The target is Mediator of RNA polymerase II transcription subunit 21 from Fusarium, possibly a single domain of it.

Target sequence: MSRVPRSVEDGQFDSQTGSPNESINTQAIMDQLERLTAPADVAVLYEALPESWRQDNIQRILARIAATTSDMEQFVQNPQTARLLAREGPPEQLQRDYAATKERANTLRIKIDMAKEDIKELTDMYIPGVDEDKLGDLIVQLKAQVQGLEAICNSF

Starting binder, an 89-residue minibinder: SMSMKRIKKIAKNAAALIEKFIKMGDLKNADVLLGVWDELLTEIEKNIEEAEEKGDEEKAEKFKKLLKEKEKIFEELEKKFEKRKKELQ

Co-folded model of the target and the binder:
């Protein structure tokens, strides 16, 4: 390497953890990148990455989805949301509550869209016979959960 | 040595994926691909050296232009990576 190699700046992955236990096969990654017909096809790239890195990515995506579904569930379970859905209360209070609730629903729609992309990515990473069946079942569950919560948010 | 067509294809796809992984907060995979980009710059430099050894100045200049372009993109991607890393701390 004639240039200064990419710095080991100890970002999120300090030099101890930034040196993965498995070796990175740069040539295999380059071969996979050359074969891509669509840049968004990450499944082909994951074939060249160390298995522990694929597993770490799966867990990070699951954590993001869980945080989003938790936020969505808190929104749905909020008594103000429930009263609005049931149209219970004085008209002036419902109108004020609706405006506030609609704004929170709008904010959640952004997170919902990101969660849908995360679920799509999880689906693309899933390898039958390699990954546990319970992960496949969980992906199906998350799709249904996000879809149901999205429908409630969209009613506003 | 790696051909210009192959370098351009790999660089195009790597840049798109680095951007995607940064957006997703997947900094481990973004970091791996930035390392791949660094190796790609080394392959460009090998082509420059080879062309200069053969006296092929036209080919050397084409790869020097490519190197300069890809170094600029690398710096931009590294800035985005570092910004995202700080956001996630």

Everything below, structures and outcomes alike, is a model's prediction, and no experiment has tested any of it.

## Trial 1: L27Y

Position 27 opens the binder's helix 2, just after the loop that follows helix 1. In the parent, Leu27 rests against the target's Phe13, which sits in a loop. The mutation swaps a greasy side chain for a larger aromatic one with a hydroxyl. By the model, the variant is about as likely to bind as before, so the parent stays. Tyr27 settles on nothing in the target. The contact with Phe13 probably carries little weight, since losing it costs nothing visible.

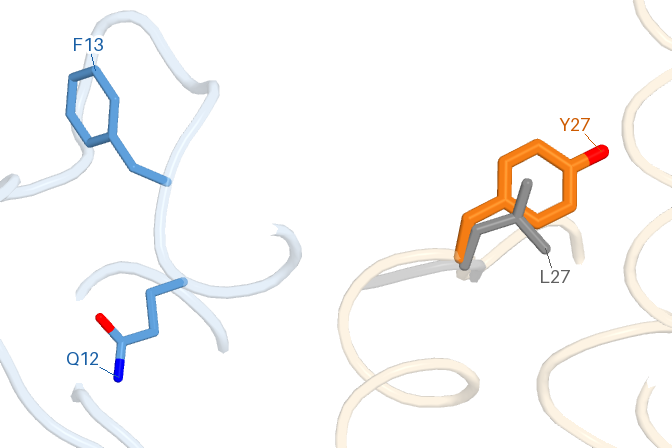
Close-up of L27Y, with the old side chain in gray, the new one in orange and the target's Gln12 and Phe13 in blue. Throughout, dashed lines are the polar contacts of just the one model drawn; the text counts only contacts that most of the models share.

## Trial 2: L17F

Leu17 lies in the middle of binder helix 1, near a nonpolar stretch of the target but only lightly in touch with it. Phenylalanine offers more surface at the same spot. Computed binding hardly moves, and the parent is kept. Phe17 does pack against target residues Leu33, Leu36, Pro39, Val42 and Leu45. Meanwhile the binder's Asp26 gives up its salt bridge with the target's Arg60 for a hydrogen bond to Tyr46, and Val36 loses touch with Thr26. The gains and losses may roughly cancel.

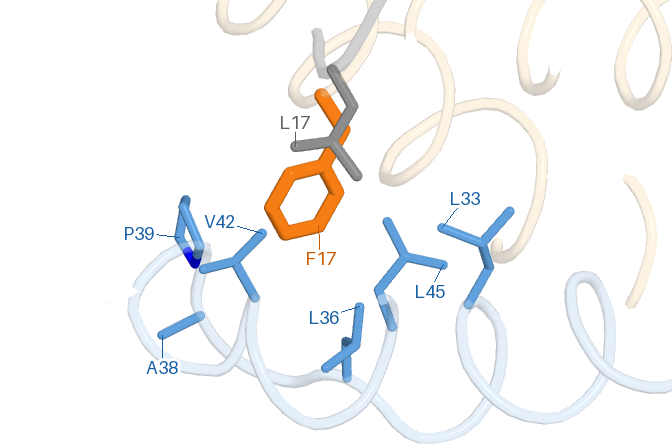
Close-up of L17F beside the target's Leu33, Leu36, Ala38, Pro39, Val42 and Leu45.

## Trial 3: T42N

Thr42, on binder helix 2, hydrogen-bonds to the target's Arg3, near the start of the target chain. Asparagine is also polar and could in principle do the same job. The variant ranks level with the parent, which carries on unchanged. Asn42 only grazes Arg3, and farther away Met24 loses its contacts with the target's Arg64 and Glu121. These contacts alone would suggest a loss, so they don't explain the flat result.

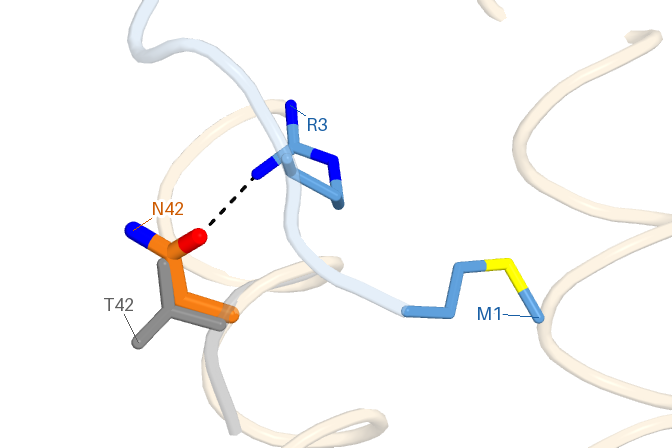
Close-up of T42N near the target's Met1 and Arg3.

## Trial 4: A16P/N29V

Two mutations arrive together. Ala16, in the middle of binder helix 1, packs on the target's Pro39. Asn29, on helix 2, hydrogen-bonds to the target's Tyr46. By the model, the double mutant is far more likely to bind, and it becomes the parent. Val29 now packs on Leu49 and Trp53, a nonpolar surface that plausibly suits valine better than an amide. Pro16 makes no steady contact of its own, though its neighbors Ala14 and Leu17 pick up Leu33, Ala40 and Val42. Proline inside a helix is usually a risk, and the contacts don't show whether it helps here. The credit can't be divided between the two.

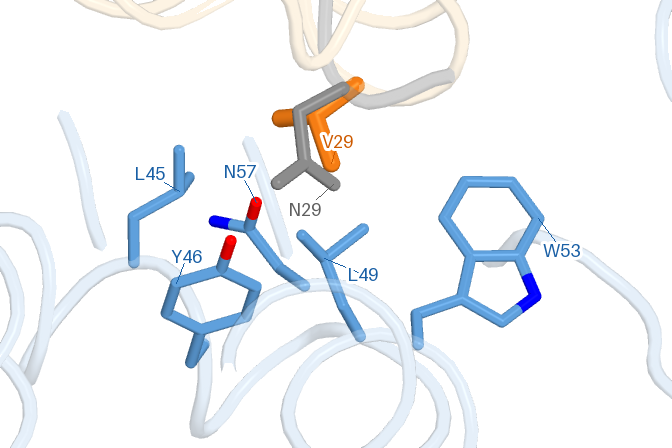
Close-up of N29V among the target's Leu45, Tyr46, Leu49, Trp53 and Asn57.

## Trial 5: K20R/R84K

Lys20, on binder helix 1, forms salt bridges with the target's Glu121 and Asp124 and packs on Val42, with the like-charged Lys120 close by. Arg84, on helix 3, has no steady contact with the target. Each mutation keeps the positive charge. The pair ranks better than the parent and replaces it. Arg20 holds both salt bridges and adds a hydrogen bond to the backbone of Pro39, while Lys84 is as idle as Arg84 was. Arginine can form more hydrogen bonds than lysine, which may be why it does well beside these acids, but no variant tests K20R alone.

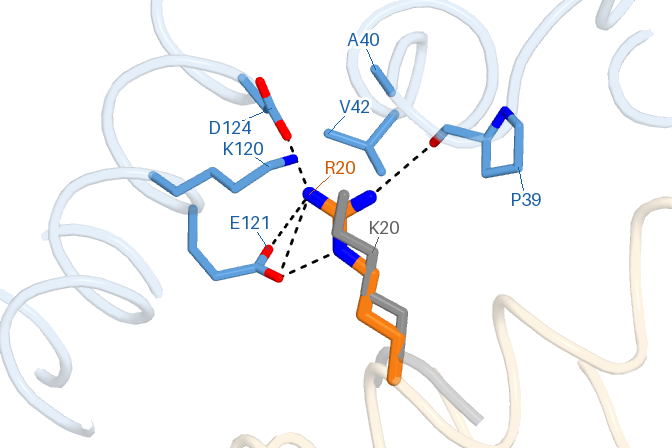
Close-up of K20R with the target's Pro39, Ala40, Val42, Lys120, Glu121 and Asp124.

## Trial 6: L41S/E45Q

Both positions lie on binder helix 2 and face the target's Arg3. Leu41 packs on it, and Glu45 packs on it and forms a salt bridge. The mutations put a small polar residue at 41 and remove the charge at 45. Computed binding stays about where it was, as does the parent. Neither Ser41 nor Gln45 keeps a steady contact with the target. Elsewhere, Asp26 gains a salt bridge with the target's Arg60, which may help to offset the loss.

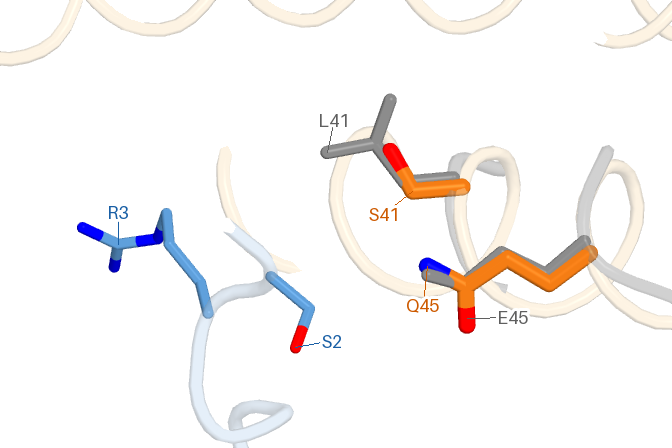
Close-up of L41S and E45Q near the target's Ser2 and Arg3.

## Trial 7: V29L/V36K

Val29 packs on the target's Leu49 and Trp53. Val36, farther along binder helix 2, packs on Ile29 and Met30. One mutation lengthens a nonpolar side chain, and the other introduces a positive charge. The double mutant ranks worse, so the parent holds. Leu29 trades Trp53 for Tyr46. Lys36 gains hydrogen bonds to Thr26 and still lies along Ile29, Met30 and Leu33. The likely problem is the cost of burying a charge against such greasy residues, although V29L may share the blame.

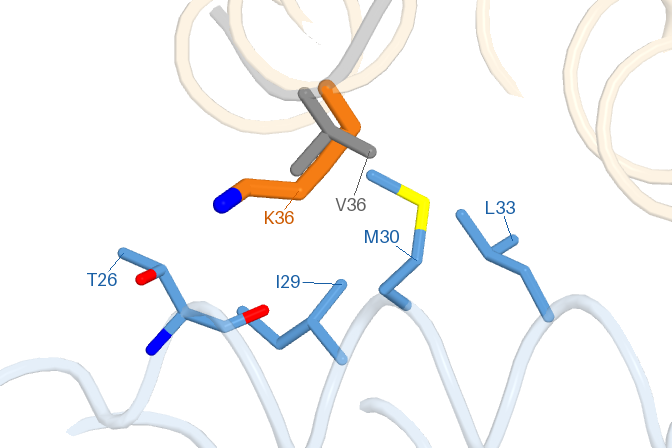
Close-up of V36K with the target's Thr26, Ile29, Met30 and Leu33.

## Trial 8: L27Y

This is the mutation from trial 1, now made in the improved parent. Leu27 still packs on the target's Phe13. Again the model sees no real difference, and the parent remains. Tyr27 once more finds no steady partner, while Met24 shifts its packing from the target's Ile61 and Glu121 to Glu117 and Asp118. Two backgrounds now agree that the Phe13 contact is probably dispensable.

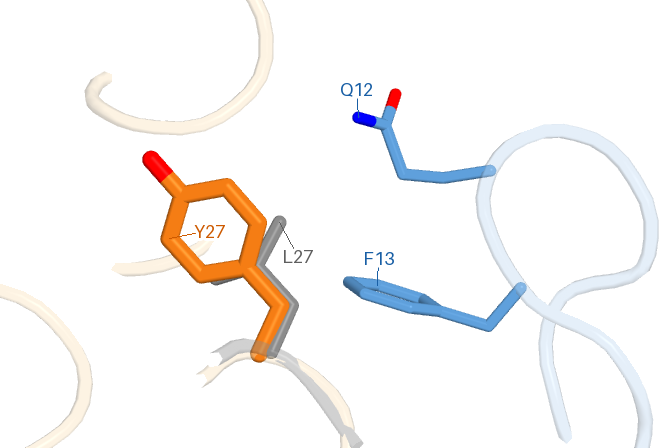
Close-up of L27Y in the newer parent, with the target's Gln12 and Phe13.

## Trial 9: K28R/D38E

Lys28, on binder helix 2, packs on the target's Trp53. Asp38, on the same helix, forms a salt bridge with Arg3, hydrogen-bonds to the backbone of Arg6 and packs on Pro5 and Arg6. Both mutations preserve charge and change only size and shape. The variant is neither more nor less likely to bind, by the model, and the parent stays. Arg28 keeps Trp53 and adds a salt bridge with Asp56. Glu38 keeps its contacts with Arg6 but loses those with Arg3 and Pro5. A gain at one site may be paying for a loss at the other.

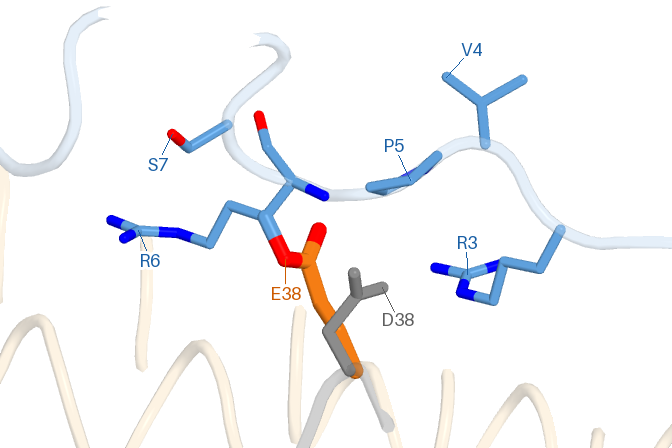
Close-up of D38E along the target's Arg3, Val4, Pro5, Arg6 and Ser7.

## Trial 10: K23L/L33D

Lys23, near the end of binder helix 1, forms a salt bridge with the target's Glu117. Leu33, on helix 2, packs on the target's Leu45. The mutations remove a charge from the first site and place one at the second. Computed binding drops sharply, and the parent is kept. The binder shifts its pose, and neither Leu23 nor Asp33 has a steady contact with the target. An acid is a poor match for a nonpolar partner like Leu45, and losing the charge pair with Glu117 may hurt too. The trial can't separate the two.

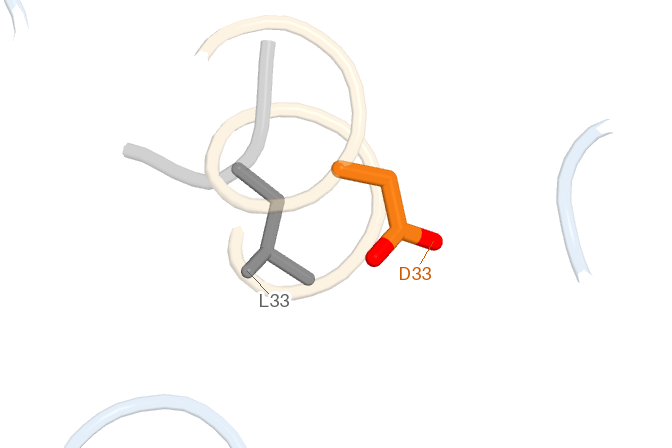
Close-up of L33D, with the old binder laid onto the new pose and no target residue close enough to be drawn.

## Trial 11: V36I

Position 36 returns, this time on its own. Val36 packs on the target's Ile29 and Met30, and isoleucine is simply one carbon larger. The variant ranks better and takes over as the parent. Ile36 keeps both contacts and adds Thr26. Nearby, Phe21 and Arg20 both come to pack on the target's Val42. Since this is the only mutation, the gain belongs to it, probably because a slightly larger nonpolar side chain covers more of this greasy patch.

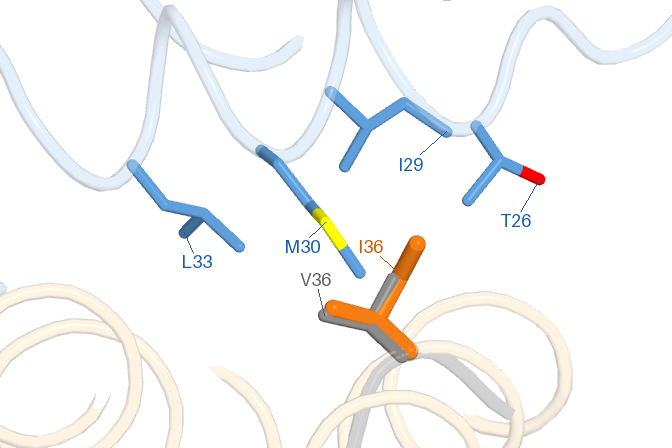
Close-up of V36I against the target's Thr26, Ile29, Met30 and Leu33.

## Trial 12: K28Y/E45K

In the current parent, Lys28 packs on the target's Trp53 and forms a salt bridge with Asp56. Glu45 packs on Met1 and Arg3 and forms a salt bridge with Arg3. The first mutation exchanges charge for an aromatic ring, and the second reverses a charge. The double mutant is far less likely to bind, by the model, so the parent survives. Tyr28 stacks up contacts with Phe13 and Trp53 but cannot pair with Asp56, and Lys45 touches nothing steadily. Two lost charge pairs, with a positive residue now facing Arg3, plausibly explain the fall, in shares unknown.

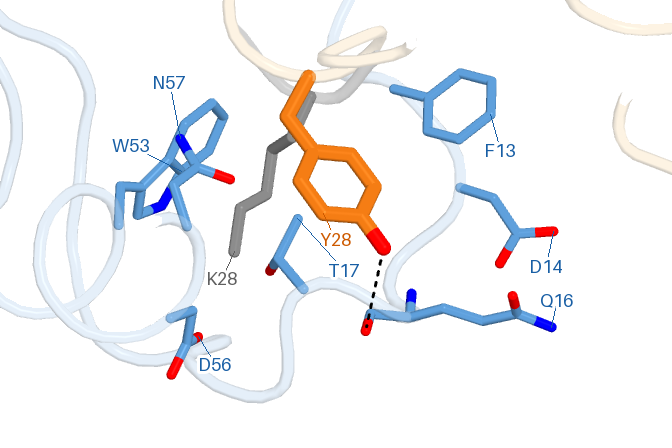
Close-up of K28Y near the target's Phe13, Asp14, Gln16, Thr17, Trp53, Asp56 and Asn57.

## Trial 13: D26N/V29S

Asp26, in the loop between binder helices 1 and 2, hydrogen-bonds to the target's Tyr46 and Asn57. Val29 packs on Tyr46, Leu49 and Trp53. Asparagine removes a charge, and serine removes nonpolar bulk. Computed binding goes down by a large margin, leaving the parent in place. Asn26 keeps Asn57 but loses Tyr46, and Ser29 barely reaches Leu49 and Trp53. A small polar side chain probably covers this nonpolar surface poorly, though D26N could also contribute.

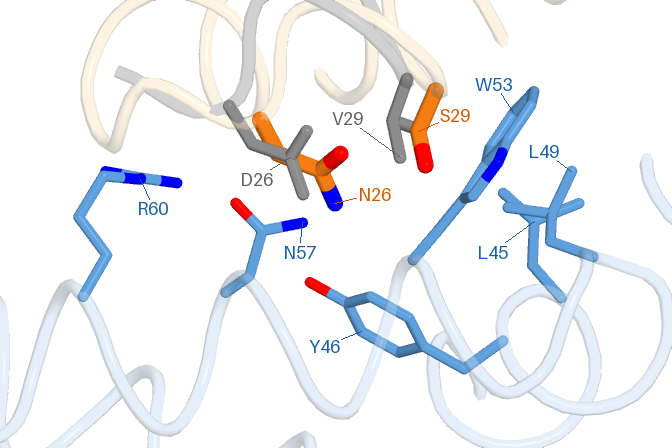
Close-up of D26N and V29S around the target's Leu45, Tyr46, Leu49, Trp53, Asn57 and Arg60.

## Trial 14: F74Y

Phe74, on binder helix 3, packs on the target's Arg6. Tyrosine keeps the ring and adds a hydroxyl. The ranking is essentially unchanged, and so is the parent. Tyr74 hydrogen-bonds to Arg6 instead of packing on it, while the backbone of the binder's Asp31 loses its own hydrogen bond to that arginine. One polar contact may simply be replacing another.

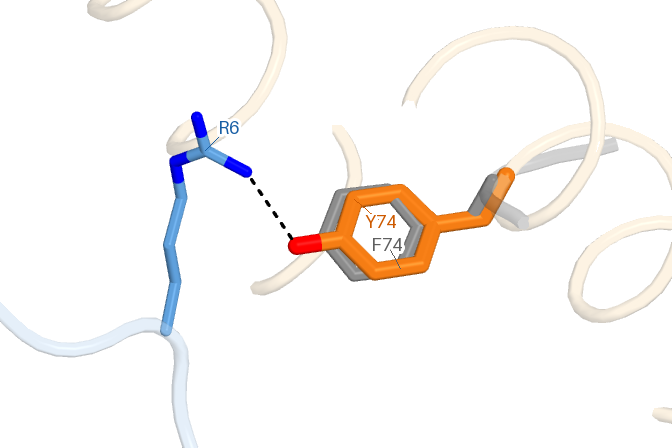
Close-up of F74Y beside the target's Arg6.

## Trial 15: N13D/E78K

Asn13, on binder helix 1, hydrogen-bonds to the backbone of the target's Leu33 and packs on Leu36. Glu78, on helix 3, forms a salt bridge with the target's Arg6. The mutations add a negative charge at 13 and reverse the one at 78. The model again calls it about even, and the parent stands. Asp13 packs on Leu33 and Leu36 without the hydrogen bond, but Lys9 gains one to the backbone of Leu36. Lys78 only skims Arg6. The binder's Asp31 still pairs with that arginine, which may be why Glu78 can be spared.

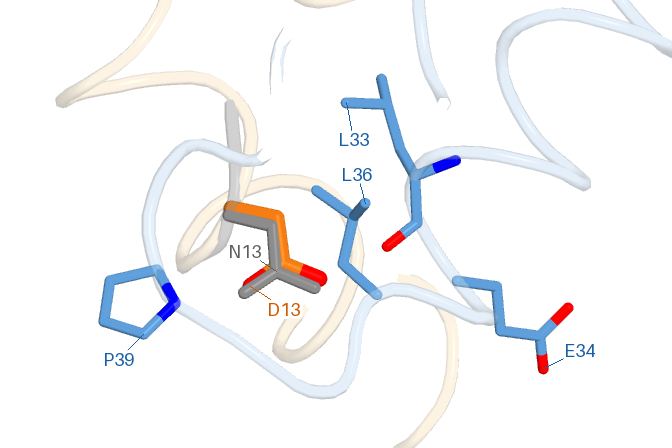
Close-up of N13D with the target's Leu33, Glu34, Leu36 and Pro39.

## Trial 16: E78Y

Here Glu78, with its salt bridge to the target's Arg6, gives way to an uncharged aromatic residue. Predicted binding shows no clear change, and the parent goes on. Tyr78 packs on the target's Val4 instead, while Leu34 and Asp38 lose some of their contacts with Arg6, Arg3 and Pro5. New nonpolar contact may be making up for the lost charge pair.

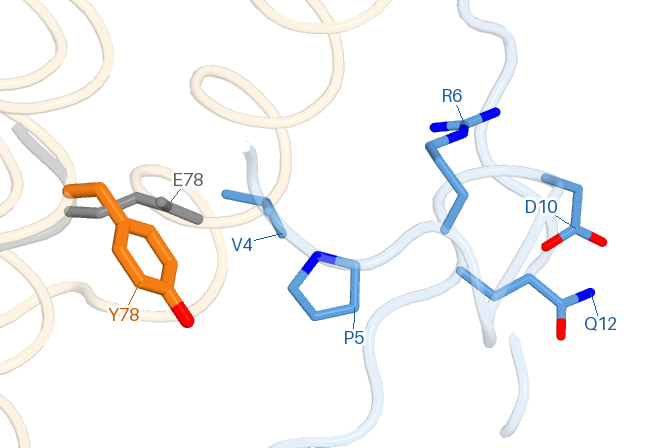
Close-up of E78Y near the target's Val4, Pro5, Arg6, Asp10 and Gln12.

## Trial 17: N13D/D31I

N13D returns with a new partner. Asn13 has the same contacts as in trial 15. Asp31, on binder helix 2, holds the target's Arg6 through a salt bridge and a backbone hydrogen bond. Isoleucine takes away the charge. The variant ranks worse, and the parent is retained. Ile31 packs on Phe13 and loses both links to Arg6. N13D was also part of an even result in trial 15, so suspicion falls on D31I and its lost charge pair, though this isn't proof.

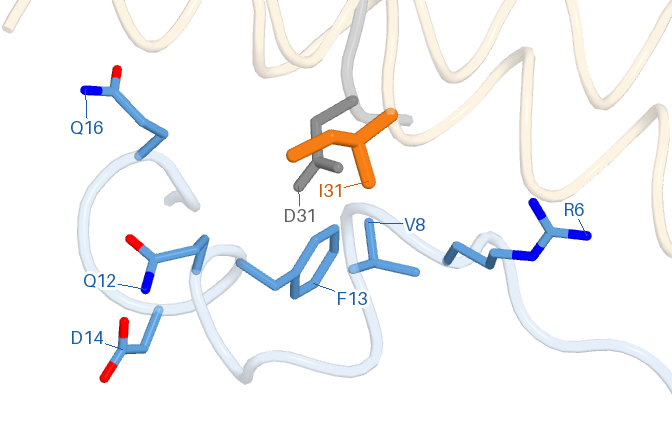
Close-up of D31I with the target's Arg6, Val8, Gln12, Phe13, Asp14 and Gln16.

## The best design

The best design is the parent from trial 11, which carries A16P, K20R, N29V, V36I and R84K. By the model, it is far more likely to bind than the starting binder.

Final sequence: SMSMKRIKKIAKNAAPLIERFIKMGDLKVADVLLGIWDELLTEIEKNIEEAEEKGDEEKAEKFKKLLKEKEKIFEELEKKFEKKKKELQ

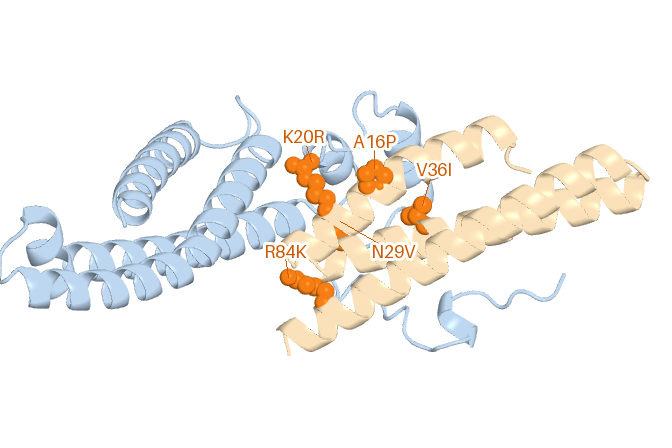
The whole final complex, with the target in pale blue, the binder in pale orange and the side chains that differ from the start as orange spheres.

## What this target wants from a binder

The predictions favor a nonpolar core on binder helix 2. Position 36 wants a greasy side chain, with isoleucine ahead of valine, against the target's Thr26, Ile29 and Met30. Position 29 does best with valine over Tyr46, Leu49 and Trp53; leucine and serine there appear only in double mutants that lose ground. Leu33 belongs against Leu45, and an acid there looks unwise, though it was tried only alongside K23L.

Around that core, charges should be matched. Position 20 wants a positive side chain for the target's Glu121 and Asp124, probably arginine. Lys23 faces Glu117, and Lys28 faces Asp56 and Trp53, where arginine also seems acceptable. Asp31 looks worth keeping opposite the target's Arg6. At 45, neutral glutamine passes in one pairing, while lysine, facing Arg3, appears in a pairing that fails badly.

Positions 17, 27, 42, 74 and 78 tolerate the changes tried there, so they are poor places to expect large gains. The main things to avoid are charged or small polar residues on the nonpolar patch and positive charge facing Arg3. Where mutations came in pairs, these remain leads to be tested one at a time.